User: The target is the gamma subunit of sarcosine oxidase from Rhodospirillales, or possibly one domain of it: MLDVSLPALRAMAHFAPLPIRSIASLASRQPVGLELPSAGKRLGNILWNGPNSWLFLDTEAAELAARIGASVTDQSDGLFSFAVTGPFAVVILKKLLPIDIERFAPDDVAITSAAHIGVRVWREGDAYILACFRSFAGALHHALAEAAEEFTSGRG

The starting design is a 68-residue minibinder: MLILEIKKGDKLIEVYLKQVGNELYVKIIVRDEDGTPIDSLYAEAPVKSEKEKKELIELIKEFVKKIN

Where do they meet?

Expert: The binder's fourth strand pairs with the target strand running from R10 to F15. On one side lies the target's N-terminal loop, including L2, V4, L6 and L9. On the other are a target helix bearing H141, E149 and T152, and the tail that follows it. All structures and outcomes here are computed predictions about the interface, not measurements. Each variant is compared with the incumbent, the best design so far.

User: What happens with V26I, A43L, E44P and F63H?

Expert: The predicted effect is strongly negative, and no reliable binding mode emerges. Binder E44 makes a backbone hydrogen bond and a salt bridge with target R10. Proline lacks an amide hydrogen and could disrupt this strand pairing, though any of the four substitutions may contribute.

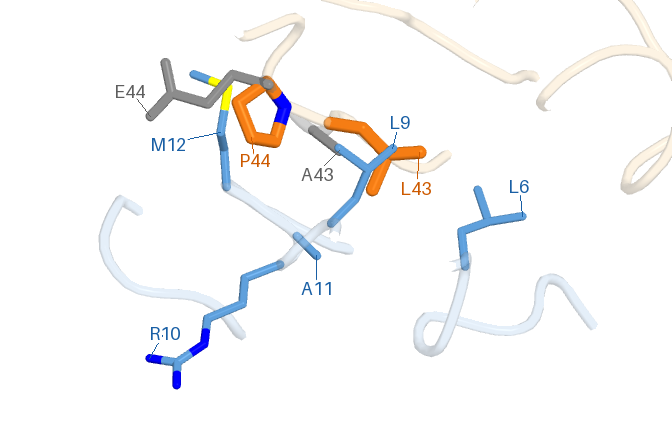
A43L and E44P near target L9 to M12, with old side chains gray, new ones orange and target residues blue. Dashes in these pictures mark polar contacts in a single prediction; the text goes by what most predictions agree on, which may be fewer bonds.

User: And P37I, I38L and D39S?

Expert: Predicted affinity falls steeply. D39, on the pairing strand, hydrogen-bonds to target H14 and the L2 backbone, while serine makes neither bond. In the preceding binder loop, position 37 also loses its backbone bond to target H141. The blame could be shared.

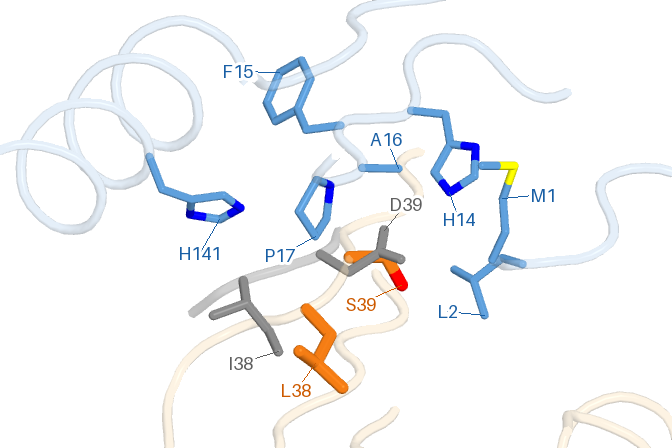
D39S and I38L with target L2, H14, P17 and H141.

User: What about K18E, on the binder's second strand?

Expert: The modelled interface holds steady. Lysine's hydrogen bond to the backbone of target S153 disappears, so that bond seems dispensable.

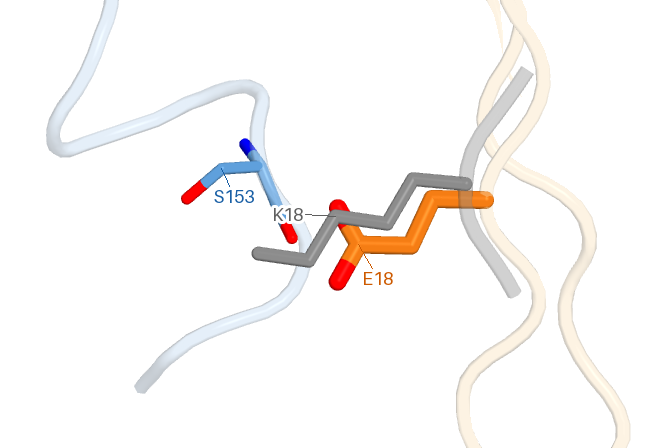
K18E beside target S153.

User: Suppose K18H, Y25H, D39N and E44I come together.

Expert: The modelled interface deteriorates. Both histidines disengage, giving up K18's hydrogen bond and Y25's contacts with target M12, S153 and G154. N39 keeps the bond to target H14 but not to L2, and I44 loses the salt bridge. No single loss can be singled out.

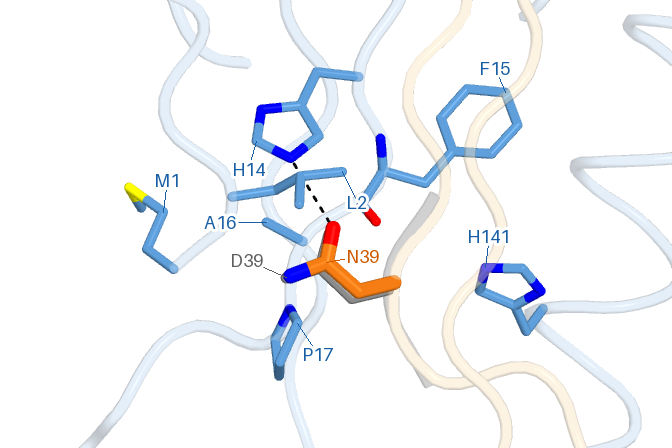
D39N with target L2, H14, A16 and P17.

User: How do Y25F, Y42R and E44V fare?

Expert: Predicted affinity rises, making this the incumbent. On the third strand, F25 keeps tyrosine's contacts and adds target T152. R42 lies along the target helix, newly reaching A145. V44, a residue well suited to strands, retains the backbone bond to target R10 without the salt bridge. Better nonpolar contact may explain the gain, but the credit belongs to the set.

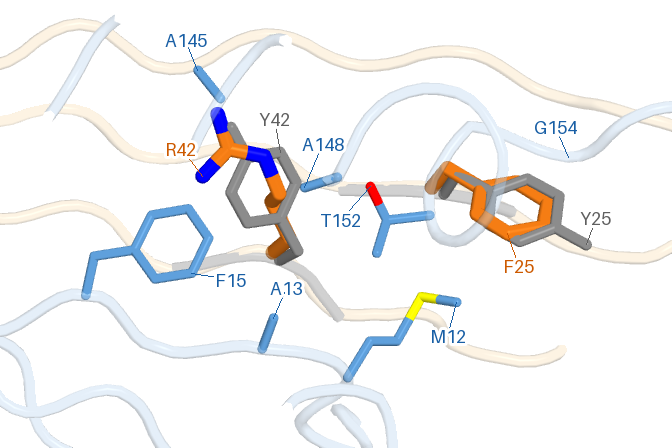
Y42R and Y25F with target M12, A145, A148 and T152.

User: From there, what does D39E do?

Expert: Predicted affinity is essentially unchanged, so the incumbent stays. Glutamate preserves the hydrogen bonds to target L2 and H14 and also reaches M1. Either acid appears to fit.

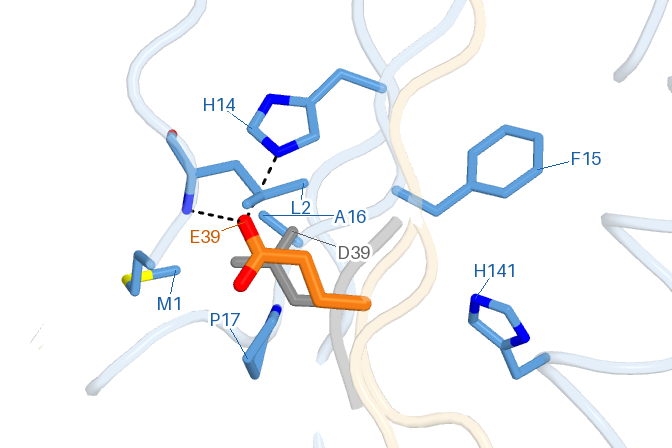
D39E with target M1, L2 and H14.

User: And F25G?

Expert: Its predicted effect is negative. The ring covers target M12 and T152 to G154, and glycine leaves that patch bare. Glycine may also loosen the binder's strand.

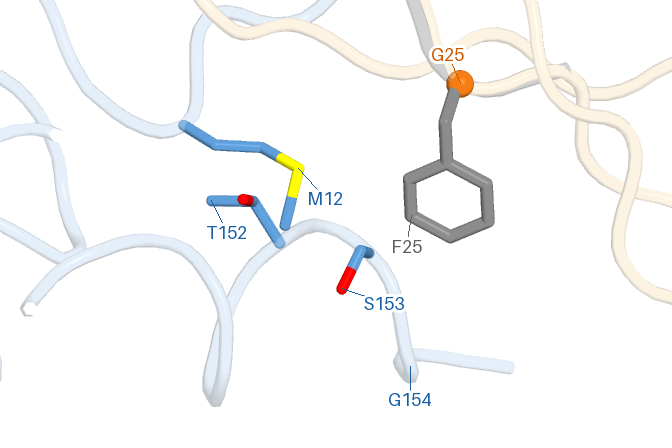
F25G with target M12, T152, S153 and G154.

User: What about D39S by itself?

Expert: Predicted affinity falls. Serine, short and uncharged, only grazes the target and loses the bonds to L2 and H14. This isolated change suggests that those bonds matter.

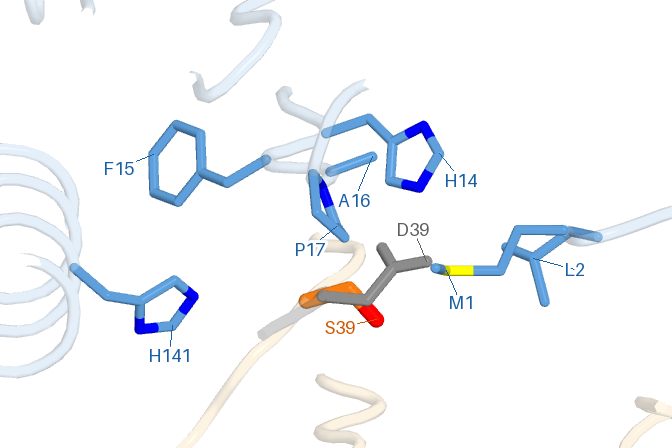
D39S with target L2, H14 and P17.

User: What comes of V20K, I29V, P37G and D39E?

Expert: The modelled interface improves, and all four carry forward. K20, on the second strand, adds a hydrogen bond to the backbone of target G154. G37 restores a backbone bond to target H141 that the previous incumbent lacks, perhaps through added flexibility. Position 29 stays clear of the target and D39E alone is neutral, so K20 and G37 are plausible but unproven contributors.

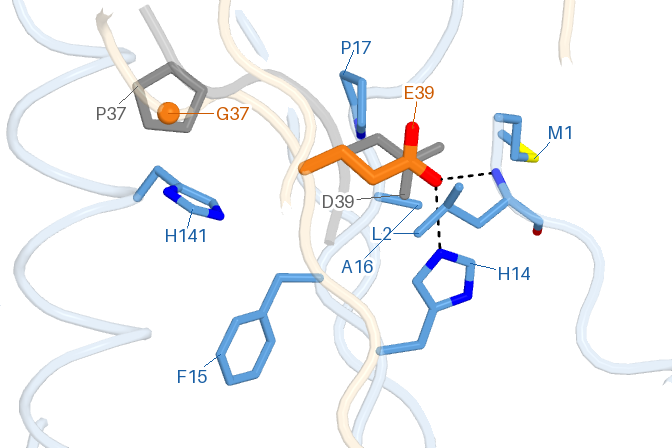
D39E and P37G with target L2, H14 and H141.

User: How about I28V, E39Q and R42V?

Expert: Predicted affinity drops sharply. V28 still touches target L2, but Q39 loses the bond to its backbone. In the incumbent, R42 forms a salt bridge with target E149 and a hydrogen bond with T152, whereas valine keeps only the strand pairing. The losses may compound.

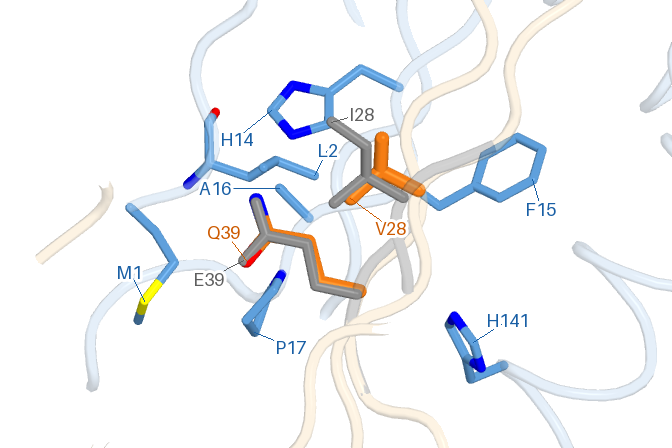
E39Q and I28V with target L2, H14 and P17.

User: And K18E, T36N, R42I and I67L?

Expert: The predicted effect is neutral, and none is kept. N36 leaves target G138, and L67 hardly reaches target L2. I42 trades arginine's polar bonds for nonpolar contact with target A13 and T152 while keeping the backbone pairing. Arginine therefore looks replaceable.

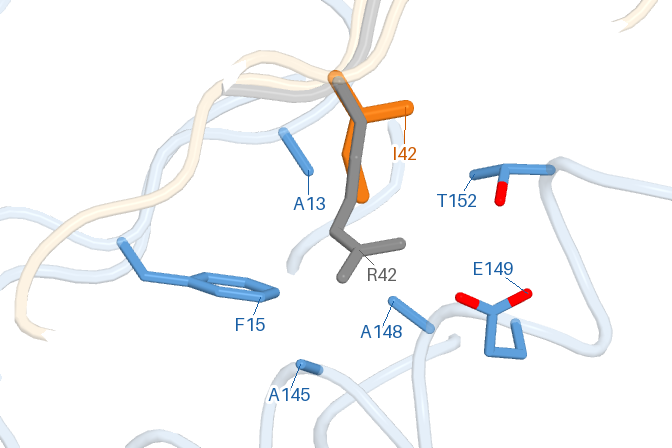
R42I with target A13, E149 and T152.

User: What do K27E, V30A and R42K do?

Expert: Together they have a negative predicted effect. Binder positions 27 and 42 both lose their salt bridges to target E149, and E27 may repel it. A30 is apparently too small to reach target L2 as valine does. These effects cannot be separated here.

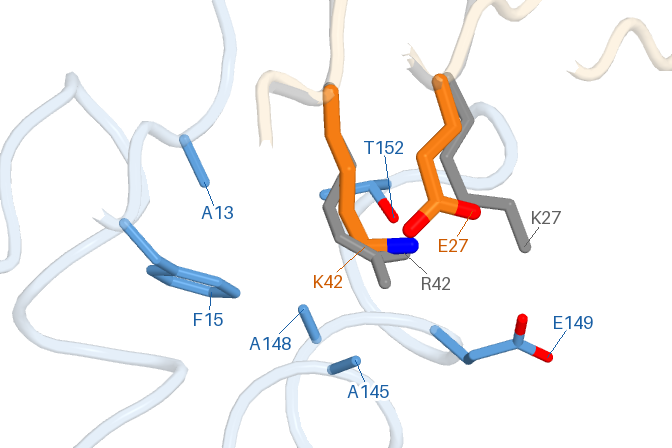
R42K and K27E with target A148, E149 and T152.

User: What about F63A, in the binder's helix?

Expert: Predicted affinity rises, and this becomes the incumbent. Phenylalanine touches target L2, D3 and L6, while alanine merely brushes V4. Elsewhere, binder I28 gains contact with target V4, and binder A45 with target A8. Removing the ring may let the target's N-terminal loop settle against the binder's sheet.

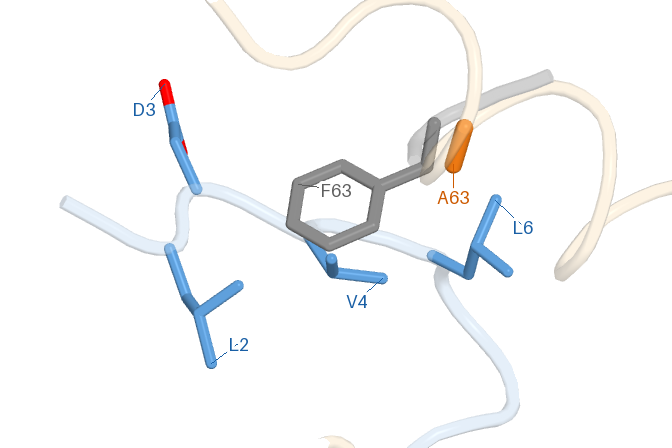
F63A with target L2, D3, V4 and L6.

User: And K27R?

Expert: The modelled interface is about as good as before, so lysine stays. Arginine keeps the positive charge but not the salt bridge to target E149, suggesting that this bridge is not essential.

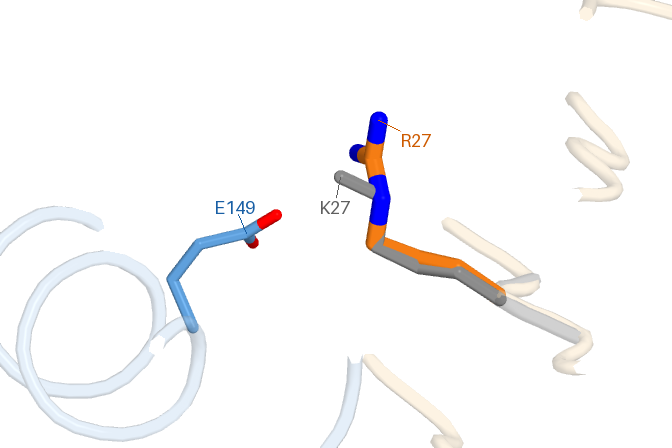
K27R beside target E149.

User: What follows from E23D, K27D and E39K?

Expert: A large fall in predicted affinity. K39 loses glutamate's hydrogen bonds to target L2, H14 and H141, and D27 replaces the partner of target E149 with a like charge. D23 gains a bond to target S153, but the two charge reversals probably outweigh it.

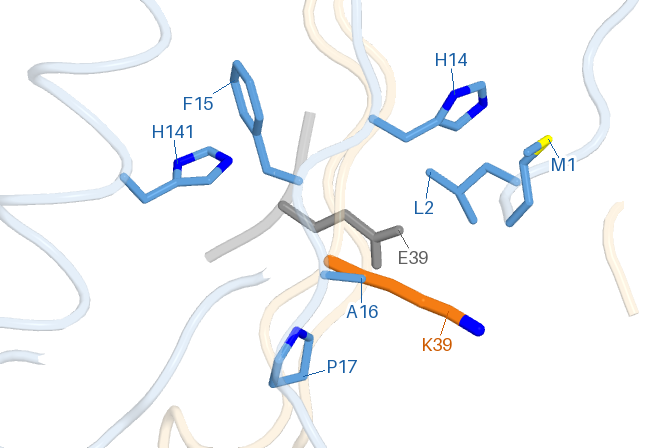
E39K with target L2, H14 and H141.

User: How about K20G, E39S, R42Y and V44E?

Expert: The modelled interface deteriorates. G20 loses lysine's hold on target G154 to G156. S39 exchanges glutamate's bonds for one to the target F15 backbone, echoing serine's earlier cost. Y42 and E44 preserve strand pairing, but neither forms a salt bridge.

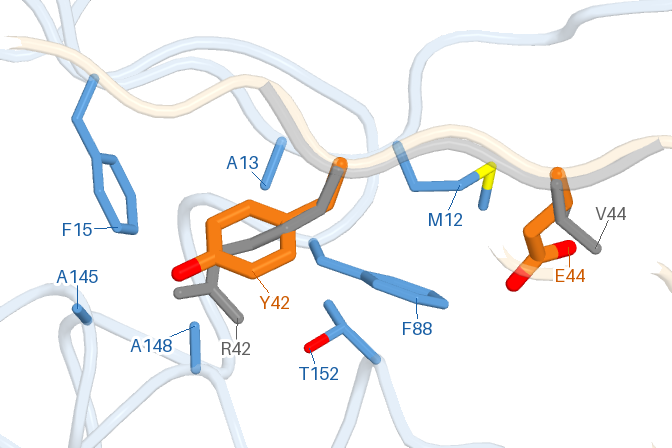
R42Y and V44E with target M12, A13, F15 and T152.

User: What does P46D do?

Expert: The predicted effect is severely negative, with no dependable pose for the complex. P46, on the fourth strand, only skims target A8, so contacts do not explain this. Proline may help hold the local backbone shape.

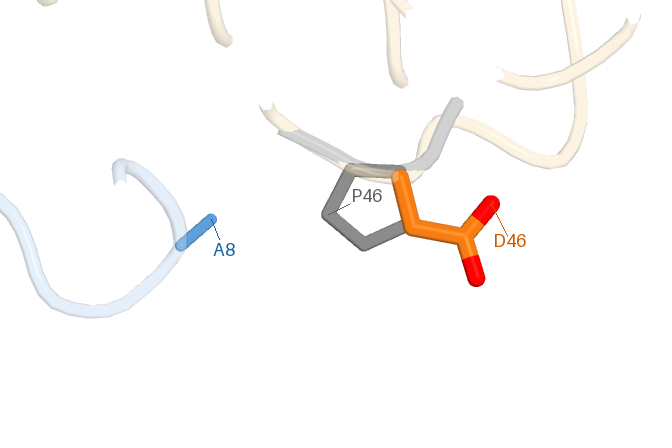
P46D near target A8, with the variant overlaid on the earlier design's pose.

User: And P46D with K54Q and I67L?

Expert: Again predicted affinity falls greatly, and the binder cannot be placed with confidence. Binder K54 makes no lasting target contact, while I67 touches target L2. Since P46D alone has the same effect, it is the likely cause.

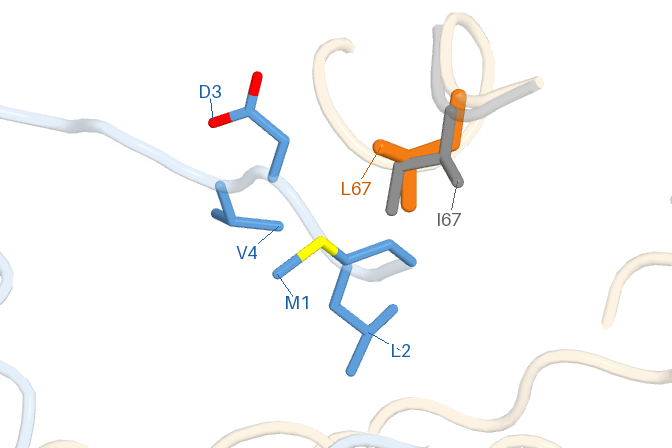
I67L near target M1 to V4, with the variant overlaid on the earlier design's pose.

User: What about K18E, F25Y and R42N?

Expert: Predicted affinity stays level, and the incumbent stands. E18 trades a hydrogen bond to target G154 for contact with R155. Y25 covers the same patch as phenylalanine, plus target T152. N42 loses the salt bridge but keeps the strand pairing and the T152 hydrogen bond, which may suffice.

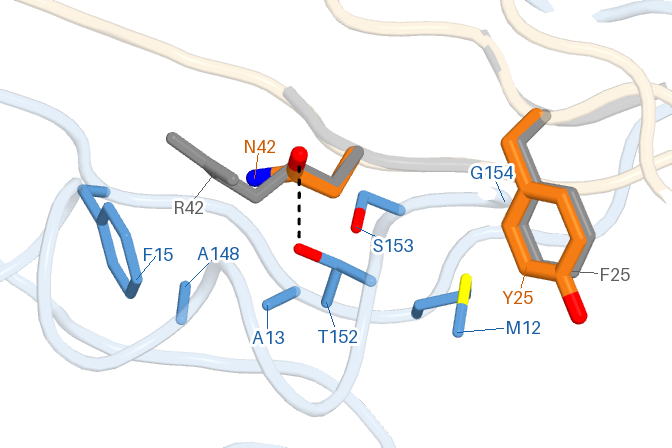
R42N and F25Y with target M12, T152, S153 and G154.

User: Which design is best overall?

Expert: The one carrying V20K, Y25F, I29V, P37G, D39E, Y42R, E44V and F63A. Its interface is confidently modelled, and its predicted affinity is far above that of the start.

Its sequence is: MLILEIKKGDKLIEVYLKQKGNELFVKIVVRDEDGTGIESLRAVAPVKSEKEKKELIELIKEAVKKIN

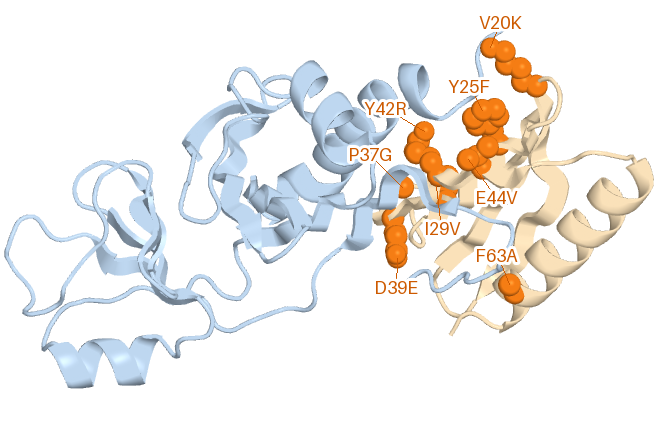
The final complex, with the target pale blue, the binder pale orange and the changed side chains as orange spheres.

User: So what does this target want from a binder?

Expert: The predictions favor a strand whose positions 40, 42 and 44 pair with the target backbone from R10 to F15. They favor an acid at binder position 39, bonding to target L2 and H14, and an aromatic ring at 25, over target M12 and the tail. At 63, alanine does better than phenylalanine, with binder I28 and V30 supplying nonpolar contact to the target's N-terminal loop.

K20, G37, R42 and V44 belong to the best design, though each arrives with other substitutions. Position 42 also accepts isoleucine or asparagine in the combinations tried, and position 18 tolerates charge reversal.

The predictions argue against serine at 39, glycine at 25 and aspartate in place of P46. From combined variants only, they also caution against proline at 44, other non-acidic residues at 39, and an acid at 27 facing target E149.